Design review of a minibinder against the nitrite reductase small subunit

The binder covers a patch of strands and loops, edged by a short helix, on the small subunit of nitrite reductase (NAD(P)H). The patch mixes hydrophobic side chains with exposed backbone and charged residues, and the 68-residue minibinder lays its first two helices across it. None of these binders has been made or tested, so every structure and outcome is computed rather than measured.

Target sequence: MSQQWKAICKVTDIPVLGSRVVHRANQPNVAIFRNSEDKVFALLDRCPHKGGPLSQGIVFGERVACPLHNWNIQLDSGSAVAPDEGCTQKFSVKLEDGQVYLDAAELNVIMLSEAAAA

Starting binder, the initial lead: SAEKIMKEFLILLERIKKMSLKKKKKYFKILVNAFKERIKEFKEDGRELRLEVNKEIKEFKKKQLGYQ

Predicted complex (target, then binder):
Amino acid sequence: MSQQWKAICKVTDIPVLGSRVVHRANQPNVAIFRNSEDKVFALLDRCPHKGGPLSQGIVFGERVACPLHNWNIQLDSGSAVAPDEGCTQKFSVKLEDGQVYLDAAELNVIMLSEAAAA
Amino acid sequence: SAEKIMKEFLILLERIKKMSLKKKKKYFKILVNAFKERIKEFKEDGRELRLEVNKEIKEFKKKQLGYQ
């Protein structure tokens, strides 16, 4: 049994077309996004370009525009929209009865894995 | 749909109106760019959507950014 879900918040706790930040001890923050259809996505709160805080960006459809240099990041994959390149970490999300869960094992990923990701 | 795209645009525009002037200018530029791309990718007739978005952009520039 490799998957353990951690309750984070209710969907309604996330601003529509906005985000909520999950803080982790000694690890980068996780941004949880909500679009206008109440779909929920979770990405590392770090733009693949120069580390801009995606949680402070503009959410539209299934993308977020980073506030630093206006890169568009796909919420369902963490990948930059062409012609930009790169990706940030995507976190698994489960919704159940209006409750948002994240995968506990993903939240505890070691920093070495982050450095090797592309 | 066009109605969903326009609704999202208006929600975000109203949120930007509440920001400081410096942030208002920055985020408005990001919003306009994002929705130009979204309308270009819209697979249905986007003519009316484009007109409505452009009208709101013009009003925002005038009333919120001090343009003529």

The first mutant has glutamine in place of binder Arg15, which hydrogen-bonds to the backbone of target Val16 and Leu17, and alanine in place of Ile30, which rests on target Ile58, Pro67 and Asn70. With both included, binding is expected to fall far below the current lead's. No reliable pose emerges. Shortening either side chain could remove an anchor.

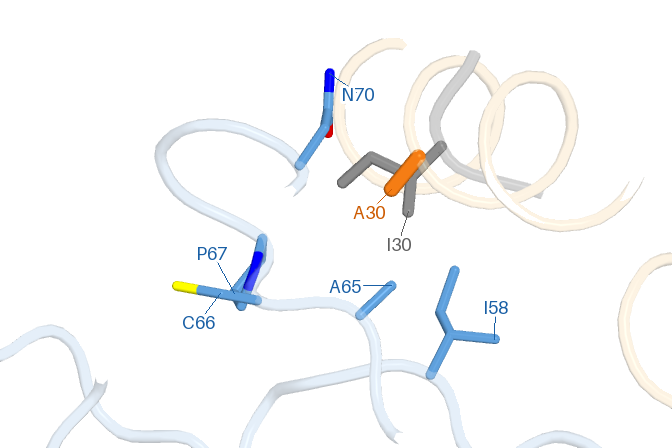
Alanine in place of binder Ile30 near target Ile58, Pro67 and Asn70, with the old side chain gray, the new one orange and the target blue. Throughout, dashed lines are the polar contacts of just the one model drawn; some don't hold up in repeat predictions, and the text doesn't count them.

Next comes tryptophan in place of both binder Glu8 and Lys26. Glu8 lies against target Leu17 and hydrogen-bonds to Ser36 and the Gly61 backbone, while Lys26 touches target Pro67 and bonds to its backbone. Predicted binding is sharply down. The binder has no dependable placement, perhaps because bulky rings cannot reproduce those polar contacts.

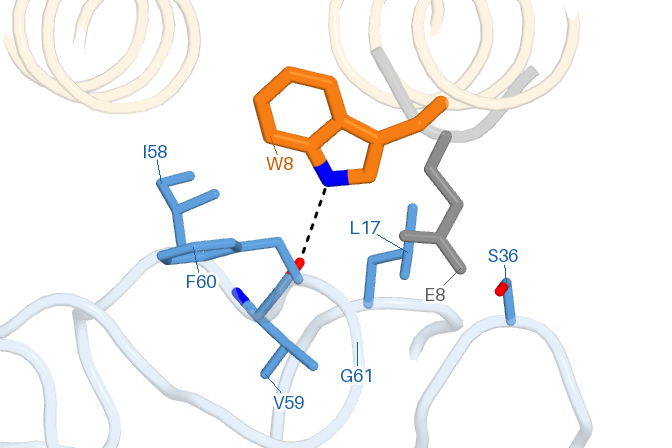
Tryptophan in place of binder Glu8, with target Leu17, Ser36 and Gly61.

Another mutant puts isoleucine in place of binder Arg15, removing that backbone-binding group, and serine in place of Asn33, which grazes target Asn70. The modelled interaction is severely undermined. Ile15 only brushes target Val16, Ser33 still grazes Asn70, and binder Leu31 leaves target Ile58. Both replacements of Arg15 accompany large losses, suggesting that its reach and hydrogen bonds matter, though neither is tested alone.

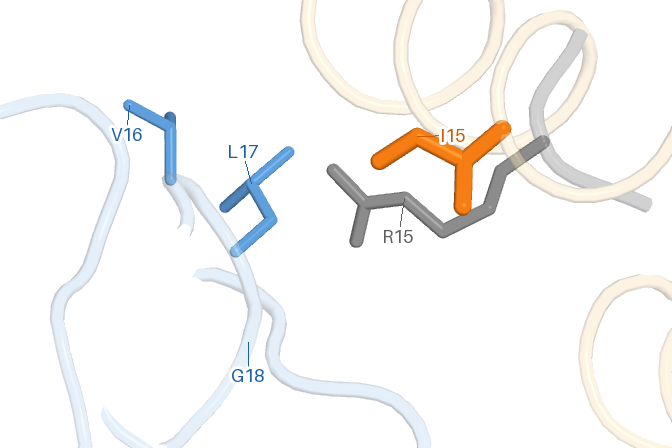
Isoleucine in place of binder Arg15, with target Val16, Leu17 and Gly18.

Phenylalanine in place of binder Ile16, which scarcely meets target Ile58, is paired with alanine in place of Tyr27, which covers Ile58 and bonds to the target's Gln56 backbone. Given these mutations, predicted binding drops. Phe16 now leans on Ile58, but Ala27 hardly reaches it, and binder Lys26 and Ile30 lose their packing on target Pro67 and Asn70, respectively. The new ring apparently cannot make up for the tyrosine.

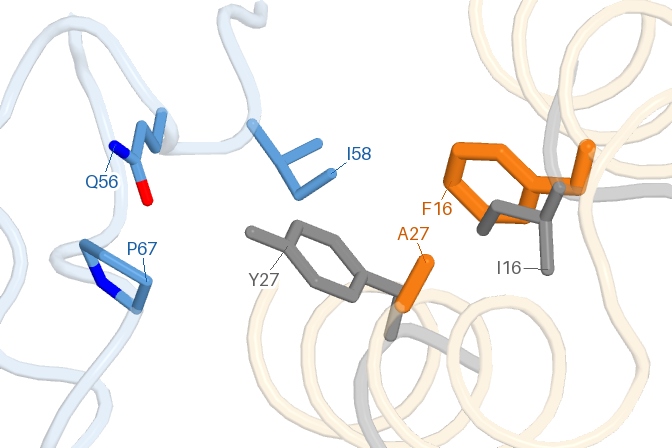
Alanine in place of binder Tyr27 and phenylalanine in place of Ile16, with target Gln56, Ile58 and Pro67.

Arginine in place of binder Tyr27 and tyrosine in place of Ile30 alter two residues that sit on target Ile58. Set against the current lead, this mutant is predicted to be a much weaker binder. Arg27 keeps the Gln56 bond, and Tyr30 touches target Pro67 and bonds to the Leu68 backbone. Neither packs against Ile58, however, and binder Leu12 leaves it too. Hydrogen bonds seem a poor substitute for covering this hydrophobic residue.

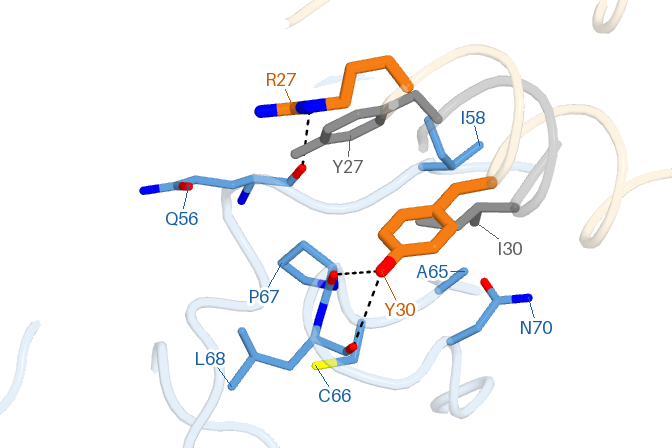
Tyrosine in place of binder Ile30 and arginine in place of Tyr27, with target Gln56, Ile58, Pro67 and Leu68.

Aspartate in place of binder Glu41 shortens the acid that forms a salt bridge with target Arg63. The mutant is expected to engage the target less strongly than the current lead. The bridge survives, so the contacts do not explain the loss.

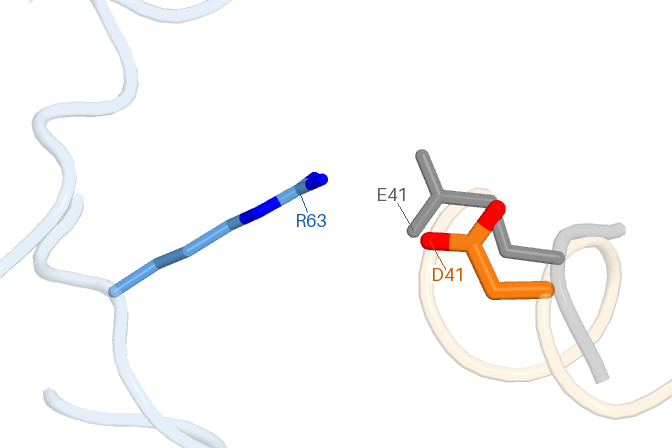
Aspartate in place of binder Glu41, with target Arg63.

The next mutant has isoleucine in place of binder Lys4, the salt-bridge partner of target Glu37, and alanine in place of Phe35, which rests on target Phe60. With this pair, binding is expected to increase, and the mutant becomes the current lead. Ile4 touches Glu37 without the bridge, Ala35 still meets Phe60, and binder Ile5, Glu8 and Leu12 now pack there too. Removing the large ring may let the first helix close around Phe60.

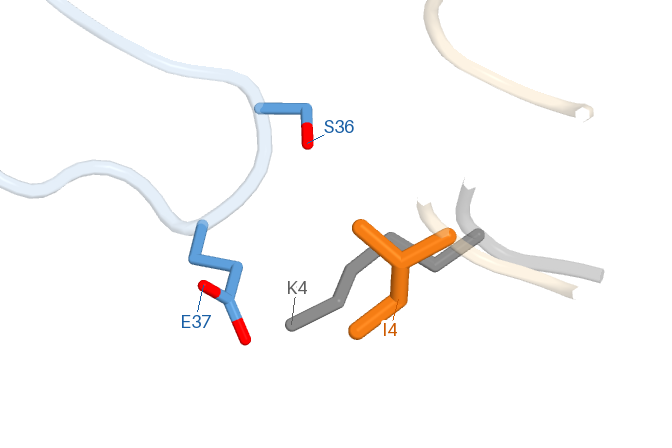
Isoleucine in place of binder Lys4, with target Ser36 and Glu37.

Tyrosine in place of binder Phe9 adds a hydroxyl to a ring that just brushes target Phe60. Predicted binding is down from the current lead. Tyr9 actually packs more fully against Phe60, so the contacts leave the decline unexplained.

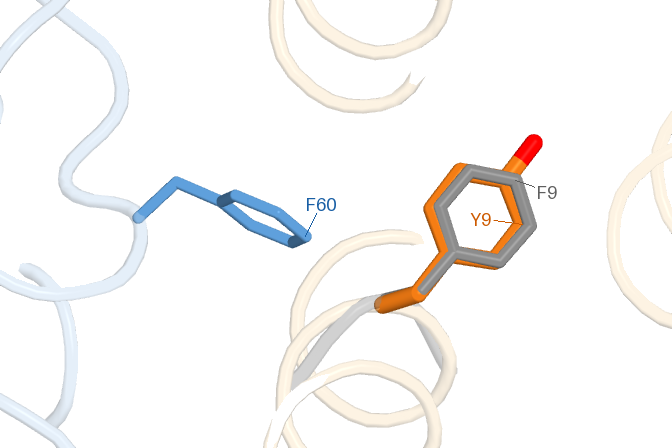
Tyrosine in place of binder Phe9, with target Phe60.

Alanine in place of binder Leu31, which spans target Ile58 and Phe60, comes with glycine in place of Ala35, another Phe60 contact. These mutations undermine the modelled interaction. Ala31 barely reaches Ile58, Gly35 makes no lasting contact, and binder Ile5, Glu8 and Leu12 come off Phe60. The hydrophobic cluster probably needs some bulk here, and glycine may also loosen the helix.

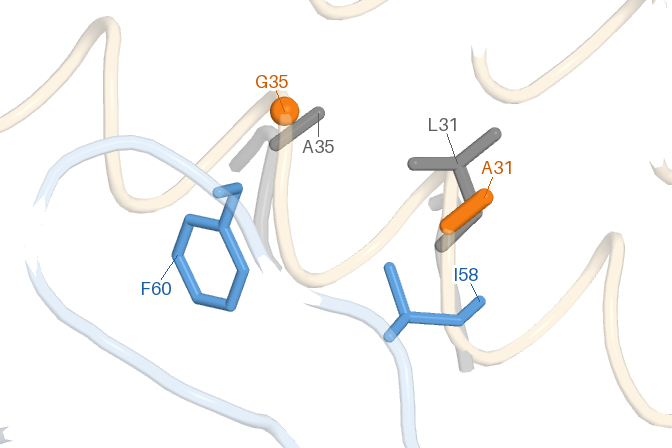
Alanine in place of binder Leu31 and glycine in place of Ala35, with target Ile58 and Phe60.

Serine in place of binder Glu8 shortens the hydrogen-bond partner of target Ser36 and Gly61, while tryptophan in place of Arg38 changes a contact with target Phe60. Predicted binding drops steeply, and no trustworthy pose is found. Serine may be too short to span the glutamate's partners, though the tryptophan could also be responsible.

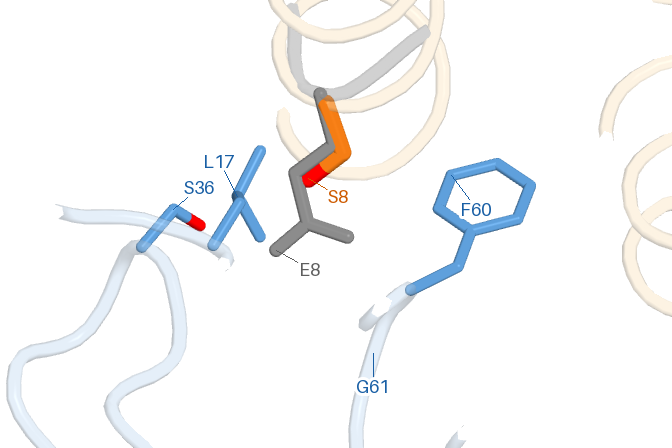
Serine in place of binder Glu8, overlaid on the earlier pose, with target Leu17, Ser36, Phe60 and Gly61.

Histidine in place of binder Leu12 changes a residue nestled among target Leu17, Ile58 and Phe60. The mutant is predicted to be a roughly equivalent binder and is not carried forward. His12 keeps Leu17 and Ile58 and bonds to the target's Val59 backbone, but both it and binder Leu31 lose Phe60. The hydrogen bond plausibly offsets the lost packing.

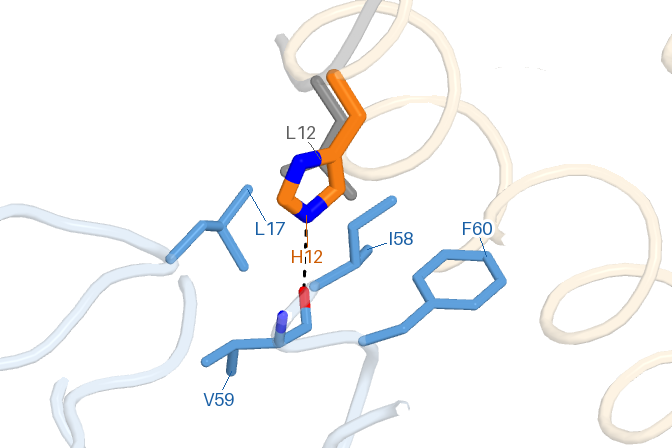
Histidine in place of binder Leu12, with target Leu17, Ile58, Val59 and Phe60.

Glycine in place of binder Glu8 and lysine in place of Glu41 remove the acids facing target Ser36 and Arg63. This mutant is expected to engage the target far less strongly than the current lead. Its placement is unresolved. Glycine has no side chain to hydrogen-bond with, and lysine would likely repel Arg63.

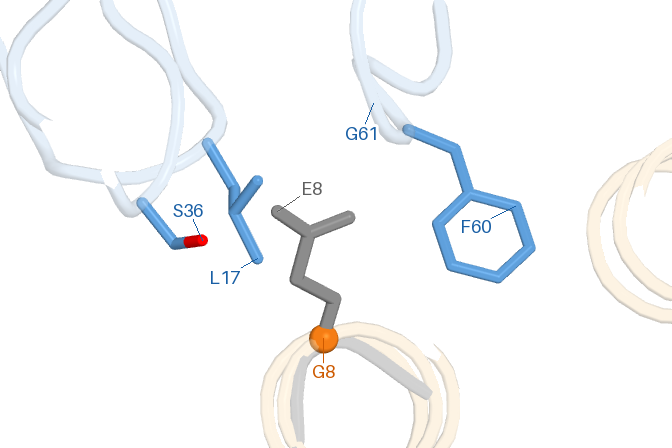
Glycine in place of binder Glu8, overlaid on the earlier pose, with target Leu17, Ser36, Phe60 and Gly61.

Tyrosine in place of binder Arg38 alters a neighbor of target Phe60. Binding is expected to increase, making this the current lead. Tyr38 lies across target Phe60, Gly61 and Arg63, and binder Phe9 settles onto Phe60, although Ile30 loses target Asn70. A neutral ring probably covers this surface better and removes a positive charge near Arg63.

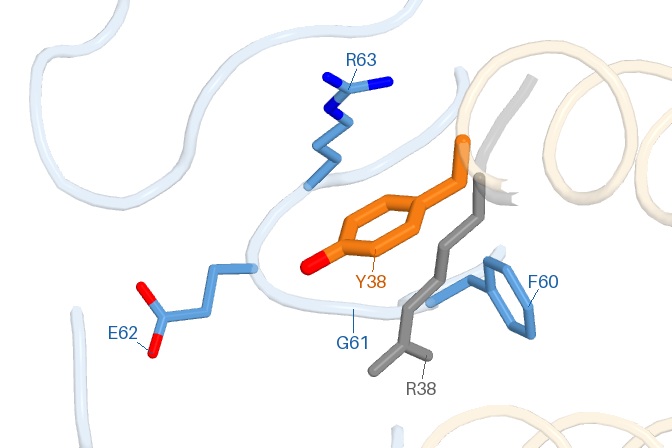
Tyrosine in place of binder Arg38, with target Phe60, Gly61 and Arg63.

Lysine in place of binder Ile4, which touches target Glu37, restores the starting residue. Predicted binding is about flat, and Ile4 stays. Lys4 forms salt bridges with target Glu37 and Glu62, which may be too exposed to water to add much. This suggests that the earlier paired gain came mainly from Ala35.

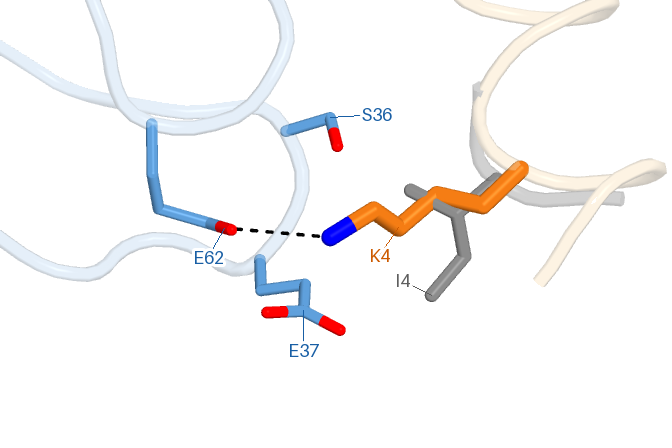
Lysine in place of binder Ile4, with target Ser36, Glu37 and Glu62.

Serine in place of the binder's own Glu37, which grazes target Arg63 and Asn72, is combined with aspartate in place of Glu41, the salt-bridge partner of Arg63. The modelled interaction is reinforced, and both mutations enter the current lead. Ser37 hydrogen-bonds to Arg63 while Asp41 keeps the bridge. Since aspartate alone lowered predicted binding in an earlier lead, its value seems to depend on its surroundings, perhaps Ser37 or Tyr38.

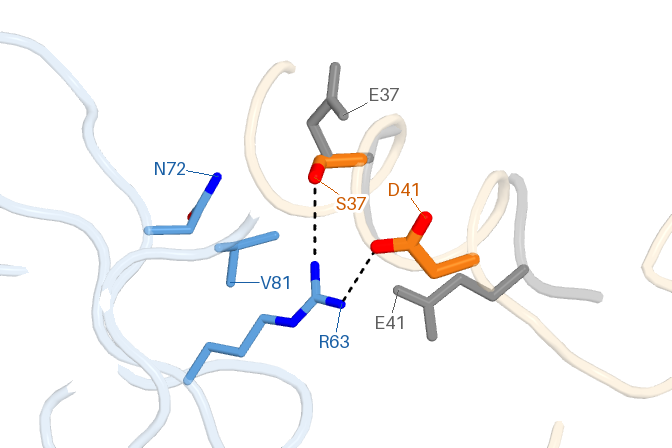
Serine in place of binder Glu37 and aspartate in place of Glu41, with target Arg63, Asn72 and Val81.

Isoleucine in place of binder Phe9 swaps out a ring that now packs against target Phe60. Given this mutation, predicted binding drops. Ile9 still touches Phe60, but binder Asn33 loses a hydrogen bond to the target's Asn70 backbone. With tyrosine also faring worse, the position may favor phenylalanine's particular shape and lack of polarity.

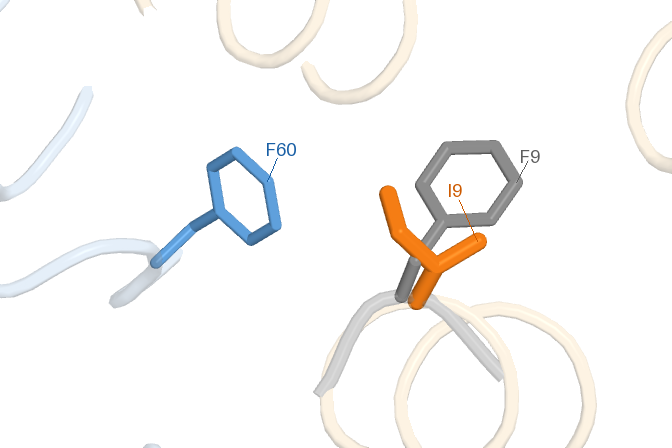
Isoleucine in place of binder Phe9, with target Phe60.

Arginine in place of binder Glu8 reverses the charge beside target Ser36 and Gly61, and proline in place of Lys26 replaces what is now a faint contact with target Pro67. The mutant is predicted to be a far weaker binder than the current lead, with no convincing pose. Arginine cannot accept hydrogen bonds as glutamate does, and proline may distort the second helix.

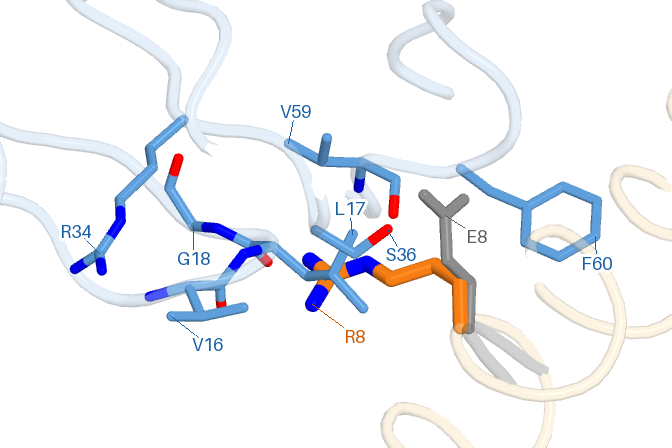
Arginine in place of binder Glu8, overlaid on the earlier pose, with target Leu17, Arg34, Ser36 and Phe60.

Histidine in place of binder Leu12, again amid target Leu17, Ile58 and Phe60, comes with arginine in place of binder Lys58, a third-helix residue with no lasting target contact. The mutant is expected to engage the target about as strongly as the current lead, and neither mutation is kept. His12 again trades Phe60 for the Val59 backbone, apparently evenly, while Arg58 stays uninvolved.

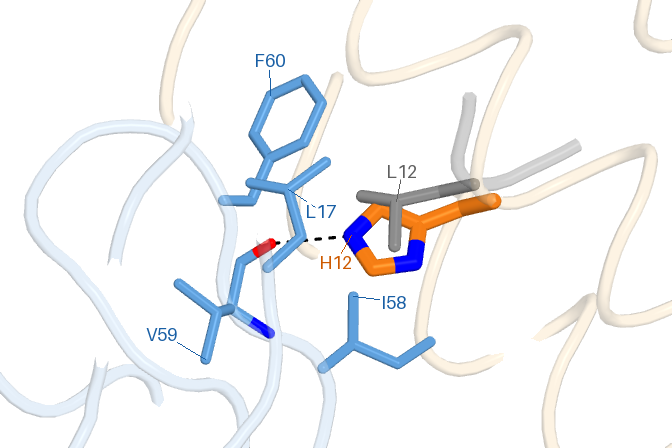
Histidine in place of binder Leu12, with target Leu17, Ile58, Val59 and Phe60.

The best design overall carries Ile4, Ala35, Ser37, Tyr38 and Asp41. It has a confidently modelled interface and is predicted to bind far better than the starting binder.

Final binder: SAEIIMKEFLILLERIKKMSLKKKKKYFKILVNAAKSYIKDFKEDGRELRLEVNKEIKEFKKKQLGYQ

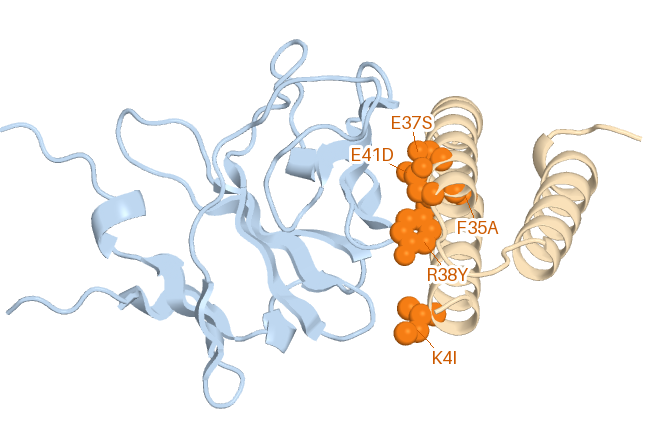
The final complex, with the target pale blue, the binder pale orange and side chains that differ from the start as orange spheres.

The predictions favor a close hydrophobic fit over target Leu17, Ile58 and Phe60. On the binder, that means Tyr27, Ile30 and Leu31 covering Ile58, and Phe9, a small Ala35 and an aromatic Tyr38 around Phe60. Binder position 12 accepts leucine or histidine, and position 4 isoleucine or lysine. Target Arg63 is best served by binder Ser37 and Asp41 together.

The predictions also favor keeping binder Glu8 for target Ser36 and Gly61, and Arg15 for the backbone of target Val16 and Leu17. Every mutant replacing either suffers a large predicted loss, though always alongside a second mutation. They argue against uncovering target Ile58, trimming binder positions 31 and 35 together, placing positive charge near target Arg63, and assuming that an extra salt bridge or hydrogen bond will help.